The target is a winged helix-turn-helix transcriptional regulator from Nitrospirota, possibly a single domain of the full protein. Its binding site is largely helical and mixes acidic side chains with a few basic and hydrophobic ones.

Target sequence: MTRQRNHDLEDQVYRLHADICQTLANSKRLKIINILREKEVSAAEILSILQVPKANLSQHMTVLRQKGIVVARREGNTVCYRLARPKILKAFDLMREVLFEVLEEQQRLLKEYGKKKK

The binder is a nanobody, numbered sequentially along its chain, with this starting sequence: QVQLVESGGGLVQAGDSLRLSCAASGRTSSIGYVAWFRQAPGKEREFVAAISSVSGRTYYADSVRGRFTISKDNAKNTVNLRMNSLKSEDTAIYYCAAVLPDSVYGRRAEEGYAYWGQGTQVTVSS

Predicted structure:
Amino acid sequence: MTRQRNHDLEDQVYRLHADICQTLANSKRLKIINILREKEVSAAEILSILQVPKANLSQHMTVLRQKGIVVARREGNTVCYRLARPKILKAFDLMREVLFEVLEEQQRLLKEYGKKKK
Amino acid sequence: QVQLVESGGGLVQAGDSLRLSCAASGRTSSIGYVAWFRQAPGKEREFVAAISSVSGRTYYADSVRGRFTISKDNAKNTVNLRMNSLKSEDTAIYYCAAVLPDSVYGRRAEEGYAYWGQGTQVTVSS
């Protein structure tokens, strides 16, 4: 019983962890997080940067708000957003660093292959 | 927005050690990477070493690996390059450079670095 309960709790934690990771597994949502890096930004400004339909931005912001990543604030007829948990930027930056380590290795291997072909 | 000032260059003999410092000022909390590049006379500027402000990870060109050490002093907002076992081939102007964490360039590519110091001369005589 205690072992079963611990396994069930561990499984639940991993599912919740995977869910927040899946929220970040979208190029538009990653770009939104980076747009919000330094300051609060209006929906209109985010739209102008992303160049996506208004409904598409609204869908992404709904997901980000529901997962506790962004907070919305109304200012007159406009909506402004900021990061709820700025620590998310540390995760963003570390993932970008890992990405470039992988890309650098692939580029090195492609150059080695190209020299052998020539 | 970010200003970088190198110091510590000079004339040394082969086999000697030298320590370069890069002092950063301005919006230094936004820096993702600090790197050293060098340019020998008549040659293109080349990557030497980098340190991540995000992870503290260090990266080295093959020509300096095992001889040079890059480190960061957060209290002084400086990045240091300790150069041991110097060779005449290490003679160059050494530049400190910095980039934000969201760069679309790899950390070894000079095109990704937005902020540059004026350079400090290192001359290694035989």

The site comprises target Asn34, Phe92, Asp93, Leu94, Arg96, Glu97, Phe100, Glu101 and Glu104 in helices, plus Arg37 and Glu38 in a loop. All structures and outcomes here are computed predictions, untested by experiment. Each candidate is built on the current lead, the best design so far, and compared with it.

## Candidate 1: R107I

From what the model says, R107I likely diminishes binding. Arg107, in the binder's CDR3, packs against target Phe100 and forms a salt bridge with target Glu104. Isoleucine cannot pair with that charge, which may matter in this starting context, and the candidate has no reliable pose.

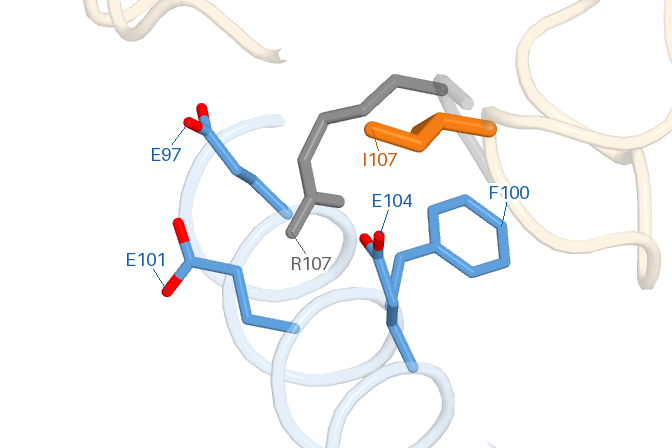
R107I near target Phe100 and Glu104, with the old side chain gray, the new one orange and target residues blue. In every panel, a dashed line is a polar contact in that particular model; some don't hold up in repeat predictions, and the text doesn't count them.

## Candidate 2: Y33L and R57S

With Y33L and R57S, the binder likely ranks far below the current lead. Tyr33 in CDR1 hydrogen-bonds to and lies against target Glu97, while Arg57 in CDR2 rests on target Glu101 in a salt bridge. The edits remove a hydroxyl and a positive charge, and either loss could explain the uncertain pose.

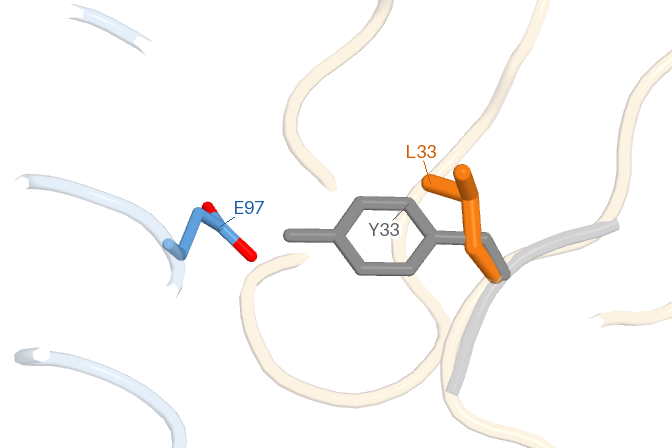
Y33L, overlaid on the earlier design's pose, beside target Glu97.

## Candidate 3: S55T, Y59F and V104G

Taken together, S55T, Y59F and V104G appear to disfavor binding strongly. In CDR2, Ser55 hydrogen-bonds to target Glu97, and Tyr59 to target Glu97 and Glu101. Val104 in CDR3 only grazes target Phe100. Losing the tyrosine hydroxyl is a plausible cost, but no dependable pose emerges and the effects cannot be separated.

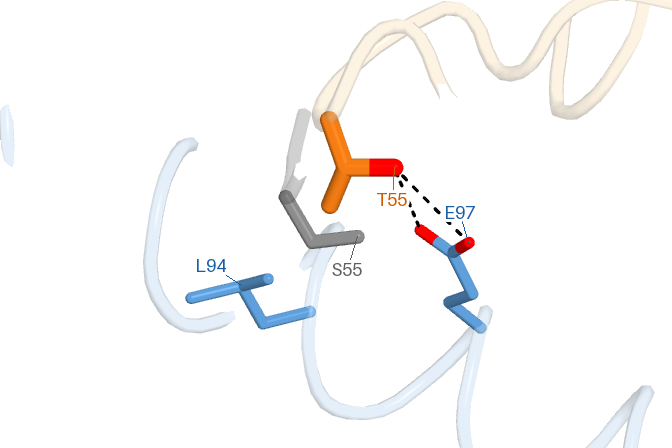
S55T with target Leu94 and Glu97.

## Candidate 4: S52G, P101F and Y105T

Compared with the current lead, S52G, P101F and Y105T are predicted to reduce affinity sharply. Glycine removes the hydroxyl that CDR2 Ser52 offers target Glu97. In CDR3, bulky phenylalanine replaces a proline seated against target Asp93, and Tyr105 has only marginal contact with target Phe100 to lose. The model cannot place this candidate confidently, and any of the edits may contribute.

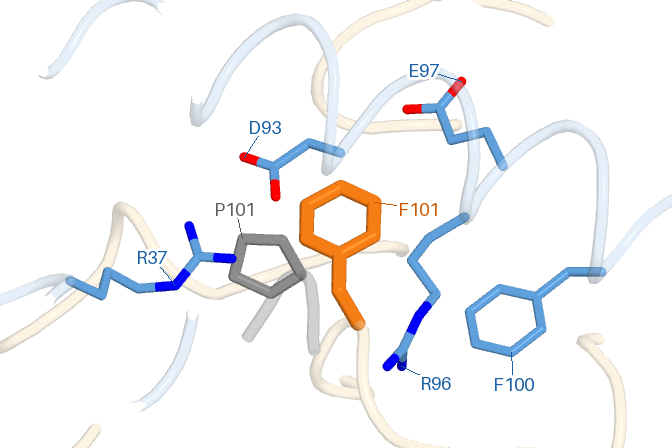
P101F among target Asp93, Arg96, Glu97 and Phe100.

## Candidate 5: D102Y

The predicted status of D102Y is diminished affinity versus the current lead. Asp102 in CDR3 packs and hydrogen-bonds with target Asn34, and its backbone bonds to target Arg96. The starting loop may accommodate a large ring poorly, though no trustworthy pose is available to show this.

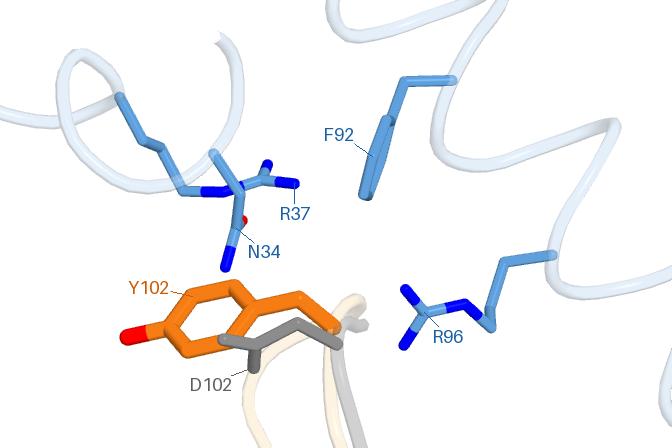
D102Y near target Asn34, Arg37, Phe92 and Arg96.

## Candidate 6: R107P

According to the model, R107P likely weakens binding. Proline gives up the binder's salt bridge to target Glu104 and constrains the CDR3 backbone beside target Phe100. Either change might leave the pose unresolved, as it is here.

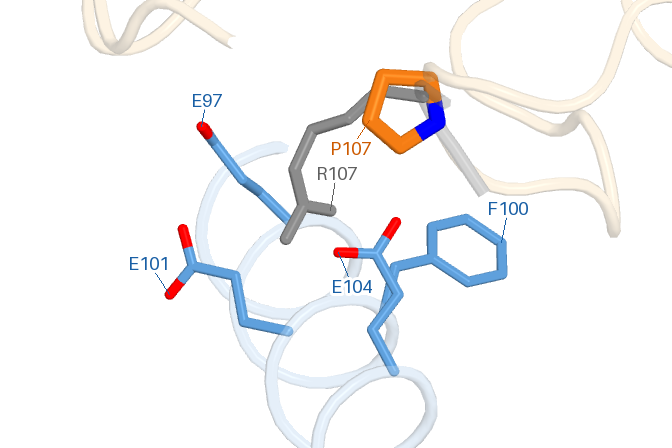
R107P with target Phe100 and Glu104.

## Candidate 7: Y33H and D102S

With Y33H and D102S, the binder likely ranks below the current lead. Both replacements can hydrogen-bond, but being shorter they may not reach target Glu97 and Asn34 as Tyr33 and Asp102 do. The pose is too uncertain to say which matters.

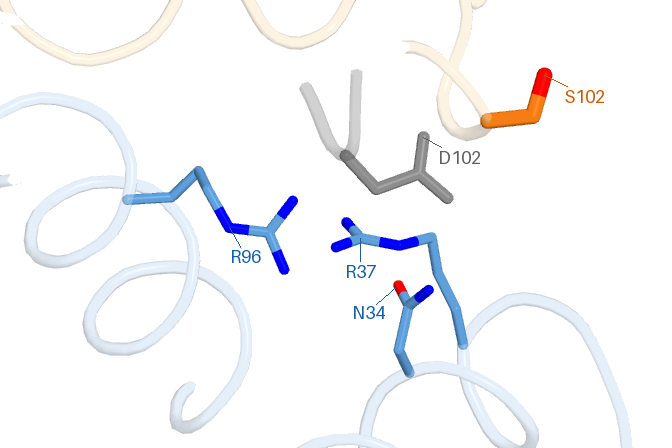
D102S, overlaid on the earlier design's pose, near target Asn34, Arg37 and Arg96.

## Candidate 8: R107H

Taken on its own, R107H appears to disfavor binding, and it yields no convincing pose. Histidine is shorter than arginine and mostly uncharged at neutral pH. Like the isoleucine and proline results, this suggests that the starting binder relies on the salt bridge to target Glu104.

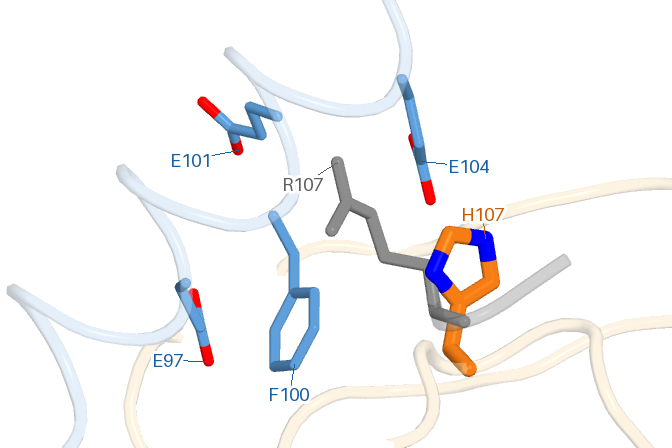
R107H with target Phe100 and Glu104.

## Candidate 9: V54I, S103G and A114E

Compared with the current lead, V54I, S103G and A114E are predicted to enhance affinity. Ile54 in CDR2 covers target Asp93 and Leu94 as valine does, perhaps more fully. In CDR3, Gly103 keeps the backbone hydrogen bond to target Arg96, which needs no side chain, and position 114 makes no lasting contact before or after. The contacts single out no edit, and all three carry forward in the new lead.

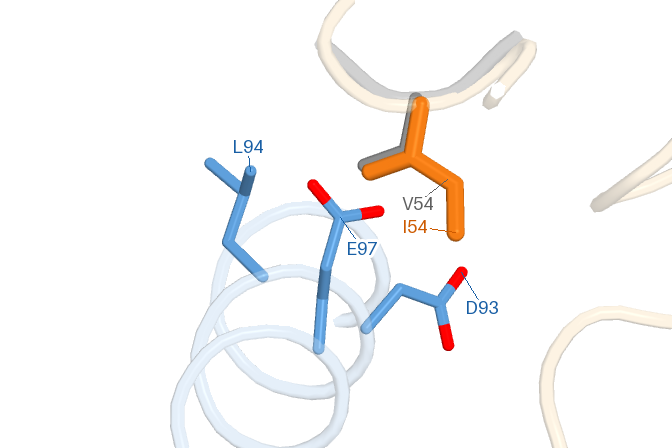
V54I beside target Asp93, Leu94 and Glu97.

## Candidate 10: S52T

The predicted status of S52T is greatly diminished affinity. Threonine retains the hydroxyl with which binder Ser52 bonds to target Glu97, yet the model finds no secure pose. The added methyl group may crowd the site or misdirect that hydroxyl, suggesting that size matters here as well as polarity.

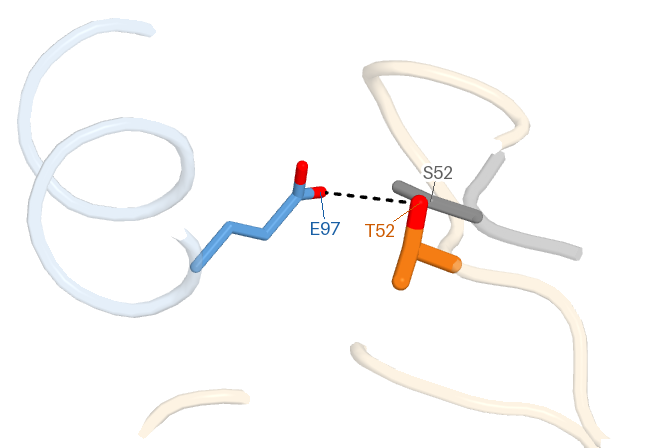
S52T next to target Glu97.

## Candidate 11: S30A, D102Y and R107I

From what the model says, S30A, D102Y and R107I together likely have little effect on binding, so the current lead stays. Ala30 in CDR1 loses a faint contact with target Glu38. Tyr102 gives up the hydrogen bond to target Asn34 but packs against it and target Arg37, keeping the backbone bond to target Arg96. Binder Tyr59 regains a bond to target Glu97 and packing on target Glu101.

In this lead, Arg107 holds target Glu104 through its backbone, as Ile107 also does. That may help explain why edits unfavorable in the starting design are tolerated in this combination.

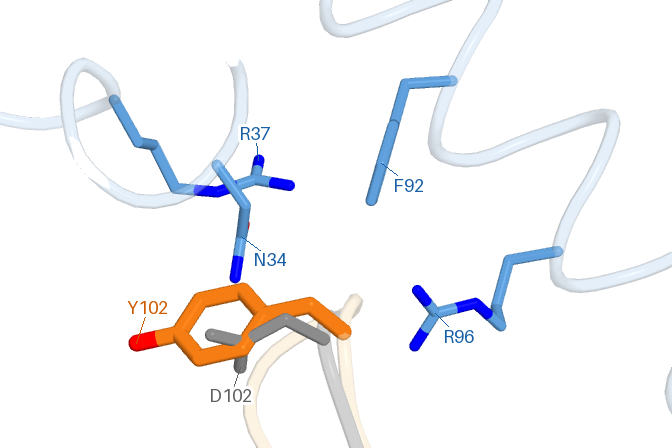
D102Y among target Asn34, Arg37, Phe92 and Arg96.

## Candidate 12: S30W, Y59K and G103R

With S30W, Y59K and G103R, the binder likely ranks far below the current lead. Tryptophan adds bulk where Ser30 skims target Glu38, and lysine replaces the Tyr59 hydroxyl bonded to target Glu101. Arginine at 103 brings a positive charge where the binder's backbone meets target Arg96. Crowding or repulsion is possible, but no firm pose identifies the cause.

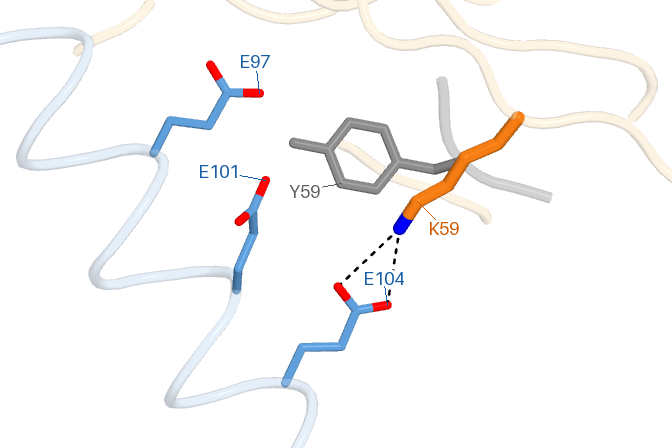
Y59K near target Glu97, Glu101 and Glu104.

## Candidate 13: S52K and G106S

Taken as a pair, S52K and G106S appear to disfavor binding strongly, and the pose becomes doubtful. Lysine complements the charge of target Glu97 but may be too long for the space Ser52 occupies. Replacing CDR3 Gly106, which brushes target Phe100 and Glu104, could also restrict the loop.

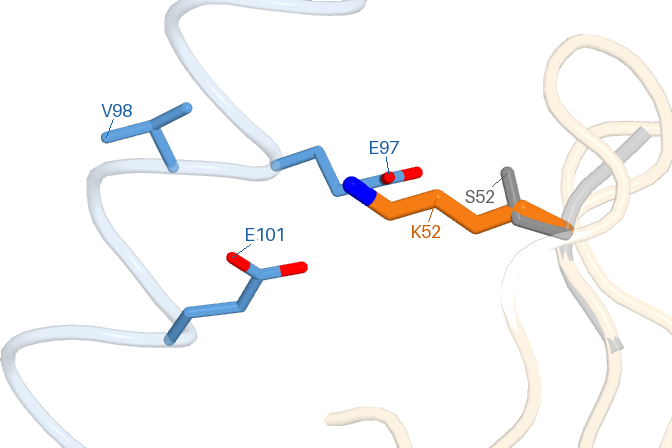
S52K, overlaid on the earlier design's pose, near target Glu97, Val98 and Glu101.

## Candidate 14: V99R

Compared with the current lead, V99R is predicted to enhance affinity, and it carries forward. Neither valine nor arginine at this CDR3 position touches the target consistently, so contacts do not explain the gain. Arginine might influence the loop's shape or be attracted to the acidic site from a distance.

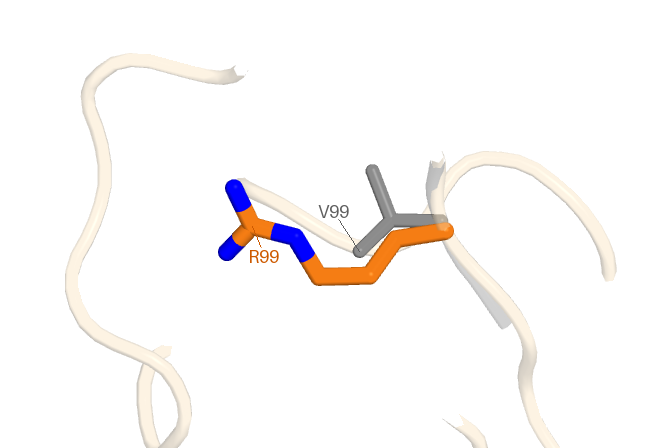
V99R, with no target residue close enough to be drawn.

## Candidate 15: S52D and R108K

The predicted status of S52D with R108K is greatly diminished affinity, with no credible pose. Aspartate replaces the binder's hydrogen-bond donor to target Glu97 with a like charge, making repulsion plausible. Arg108 in CDR3 has only slight contact with target Glu104 and lysine keeps its charge, but a contribution cannot be excluded.

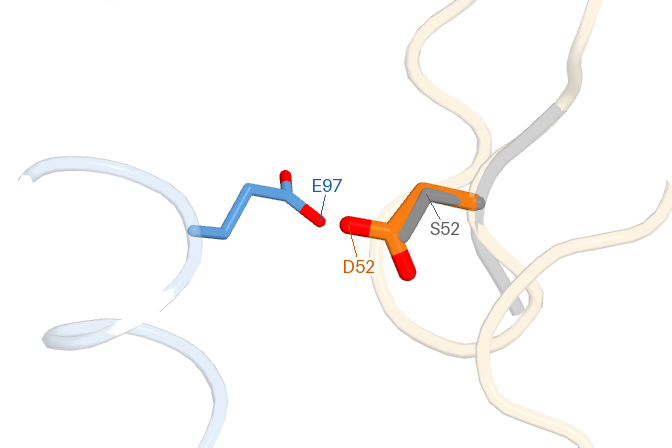
S52D, overlaid on the earlier design's pose, beside target Glu97.

## Candidate 16: S30K and R107I

According to the model, S30K and R107I likely enhance binding, and both join the current lead. Lys30, like serine, only grazes target Glu38. Ile107 keeps arginine's packing against target Phe100 and adds a backbone hydrogen bond to target Glu104. Binder Arg99 now lies against target Phe100, and binder Arg108 gains packing and a backbone bond with target Glu104.

Neither edit is isolated here. Still, Arg107 has no salt bridge to lose in this background, which may be why isoleucine fares differently than at the start.

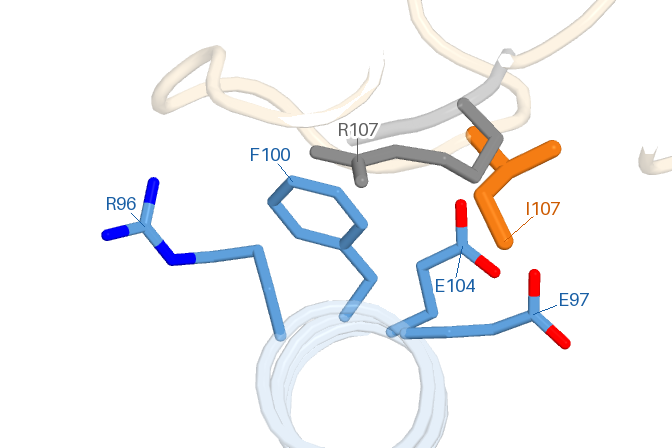
R107I near target Arg96, Glu97, Phe100 and Glu104.

## Candidate 17: I54T and R99Q

With I54T and R99Q, the binder likely ranks far below the current lead. Threonine offers less nonpolar surface to target Asp93 and Leu94, while glutamine shortens and neutralizes the side chain resting on target Phe100. Either could account for the poorly defined pose.

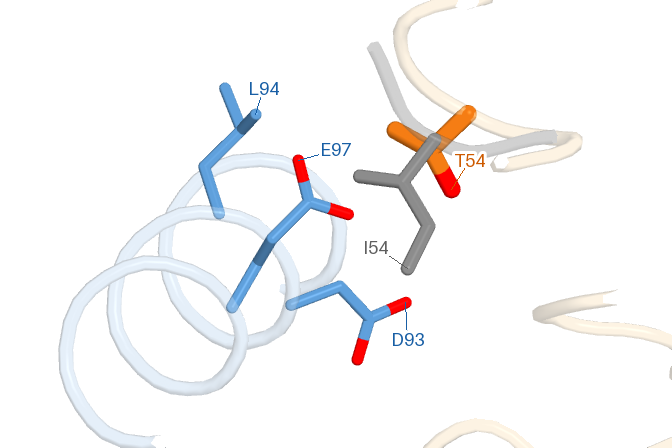
I54T, overlaid on the earlier design's pose, near target Asp93, Leu94 and Glu97.

## Candidate 18: S55R and R108W

Taken together, S55R and R108W appear to disfavor binding strongly. Arginine may be too large to replace Ser55 at target Glu97, and tryptophan cannot keep the salt bridge that binder Arg108 now makes with target Glu104. With no reliable pose, the two effects remain entangled.

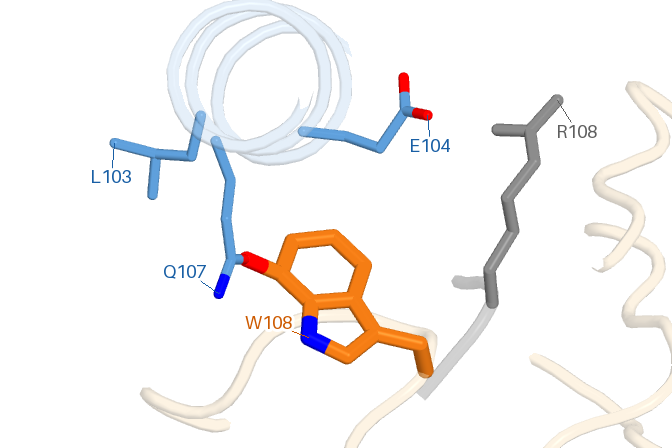
R108W near target Leu103, Glu104 and Gln107.

## What the predictions favor

The best design is candidate 16, carrying S30K, V54I, V99R, S103G, R107I and A114E. It is predicted to bind far better than the starting design, with moderate confidence in its interface.

Final sequence: QVQLVESGGGLVQAGDSLRLSCAASGRTSKIGYVAWFRQAPGKEREFVAAISSISGRTYYADSVRGRFTISKDNAKNTVNLRMNSLKSEDTAIYYCAARLPDGVYGIRAEEGYEYWGQGTQVTVSS

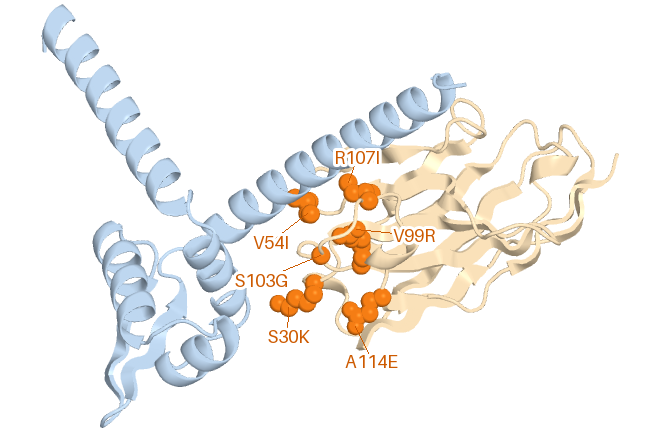
The final complex, with the target pale blue, the binder pale orange and side chains changed from the start as orange spheres.

The predictions favor hydrogen-bond donors around target Glu97, supplied by binder Tyr33, Ser52 and Ser55. Position 52 seems to need a small hydroxyl side chain, since even threonine fares much worse. Binder Tyr59 adds a hydrogen bond to target Glu101, and binder Arg27, Arg57 and Arg108 pair with target Glu38, Glu101 and Glu104, respectively.

Packing comes from binder Ile54 at target Asp93 and Leu94, binder Pro101 at target Asp93, and binder Arg99 and Ile107 at target Phe100. Binder Asp102 engages target Asn34 and, with Gly103, holds target Arg96 through the backbone. Positions 102 and 107 appear to accept other side chains only in some backgrounds.

The predictions argue against bulk or negative charge beside target Glu97, against stripping the interface tyrosines of their hydroxyls, and against removing an arginine while it forms a salt bridge, although much of this evidence comes from combined edits.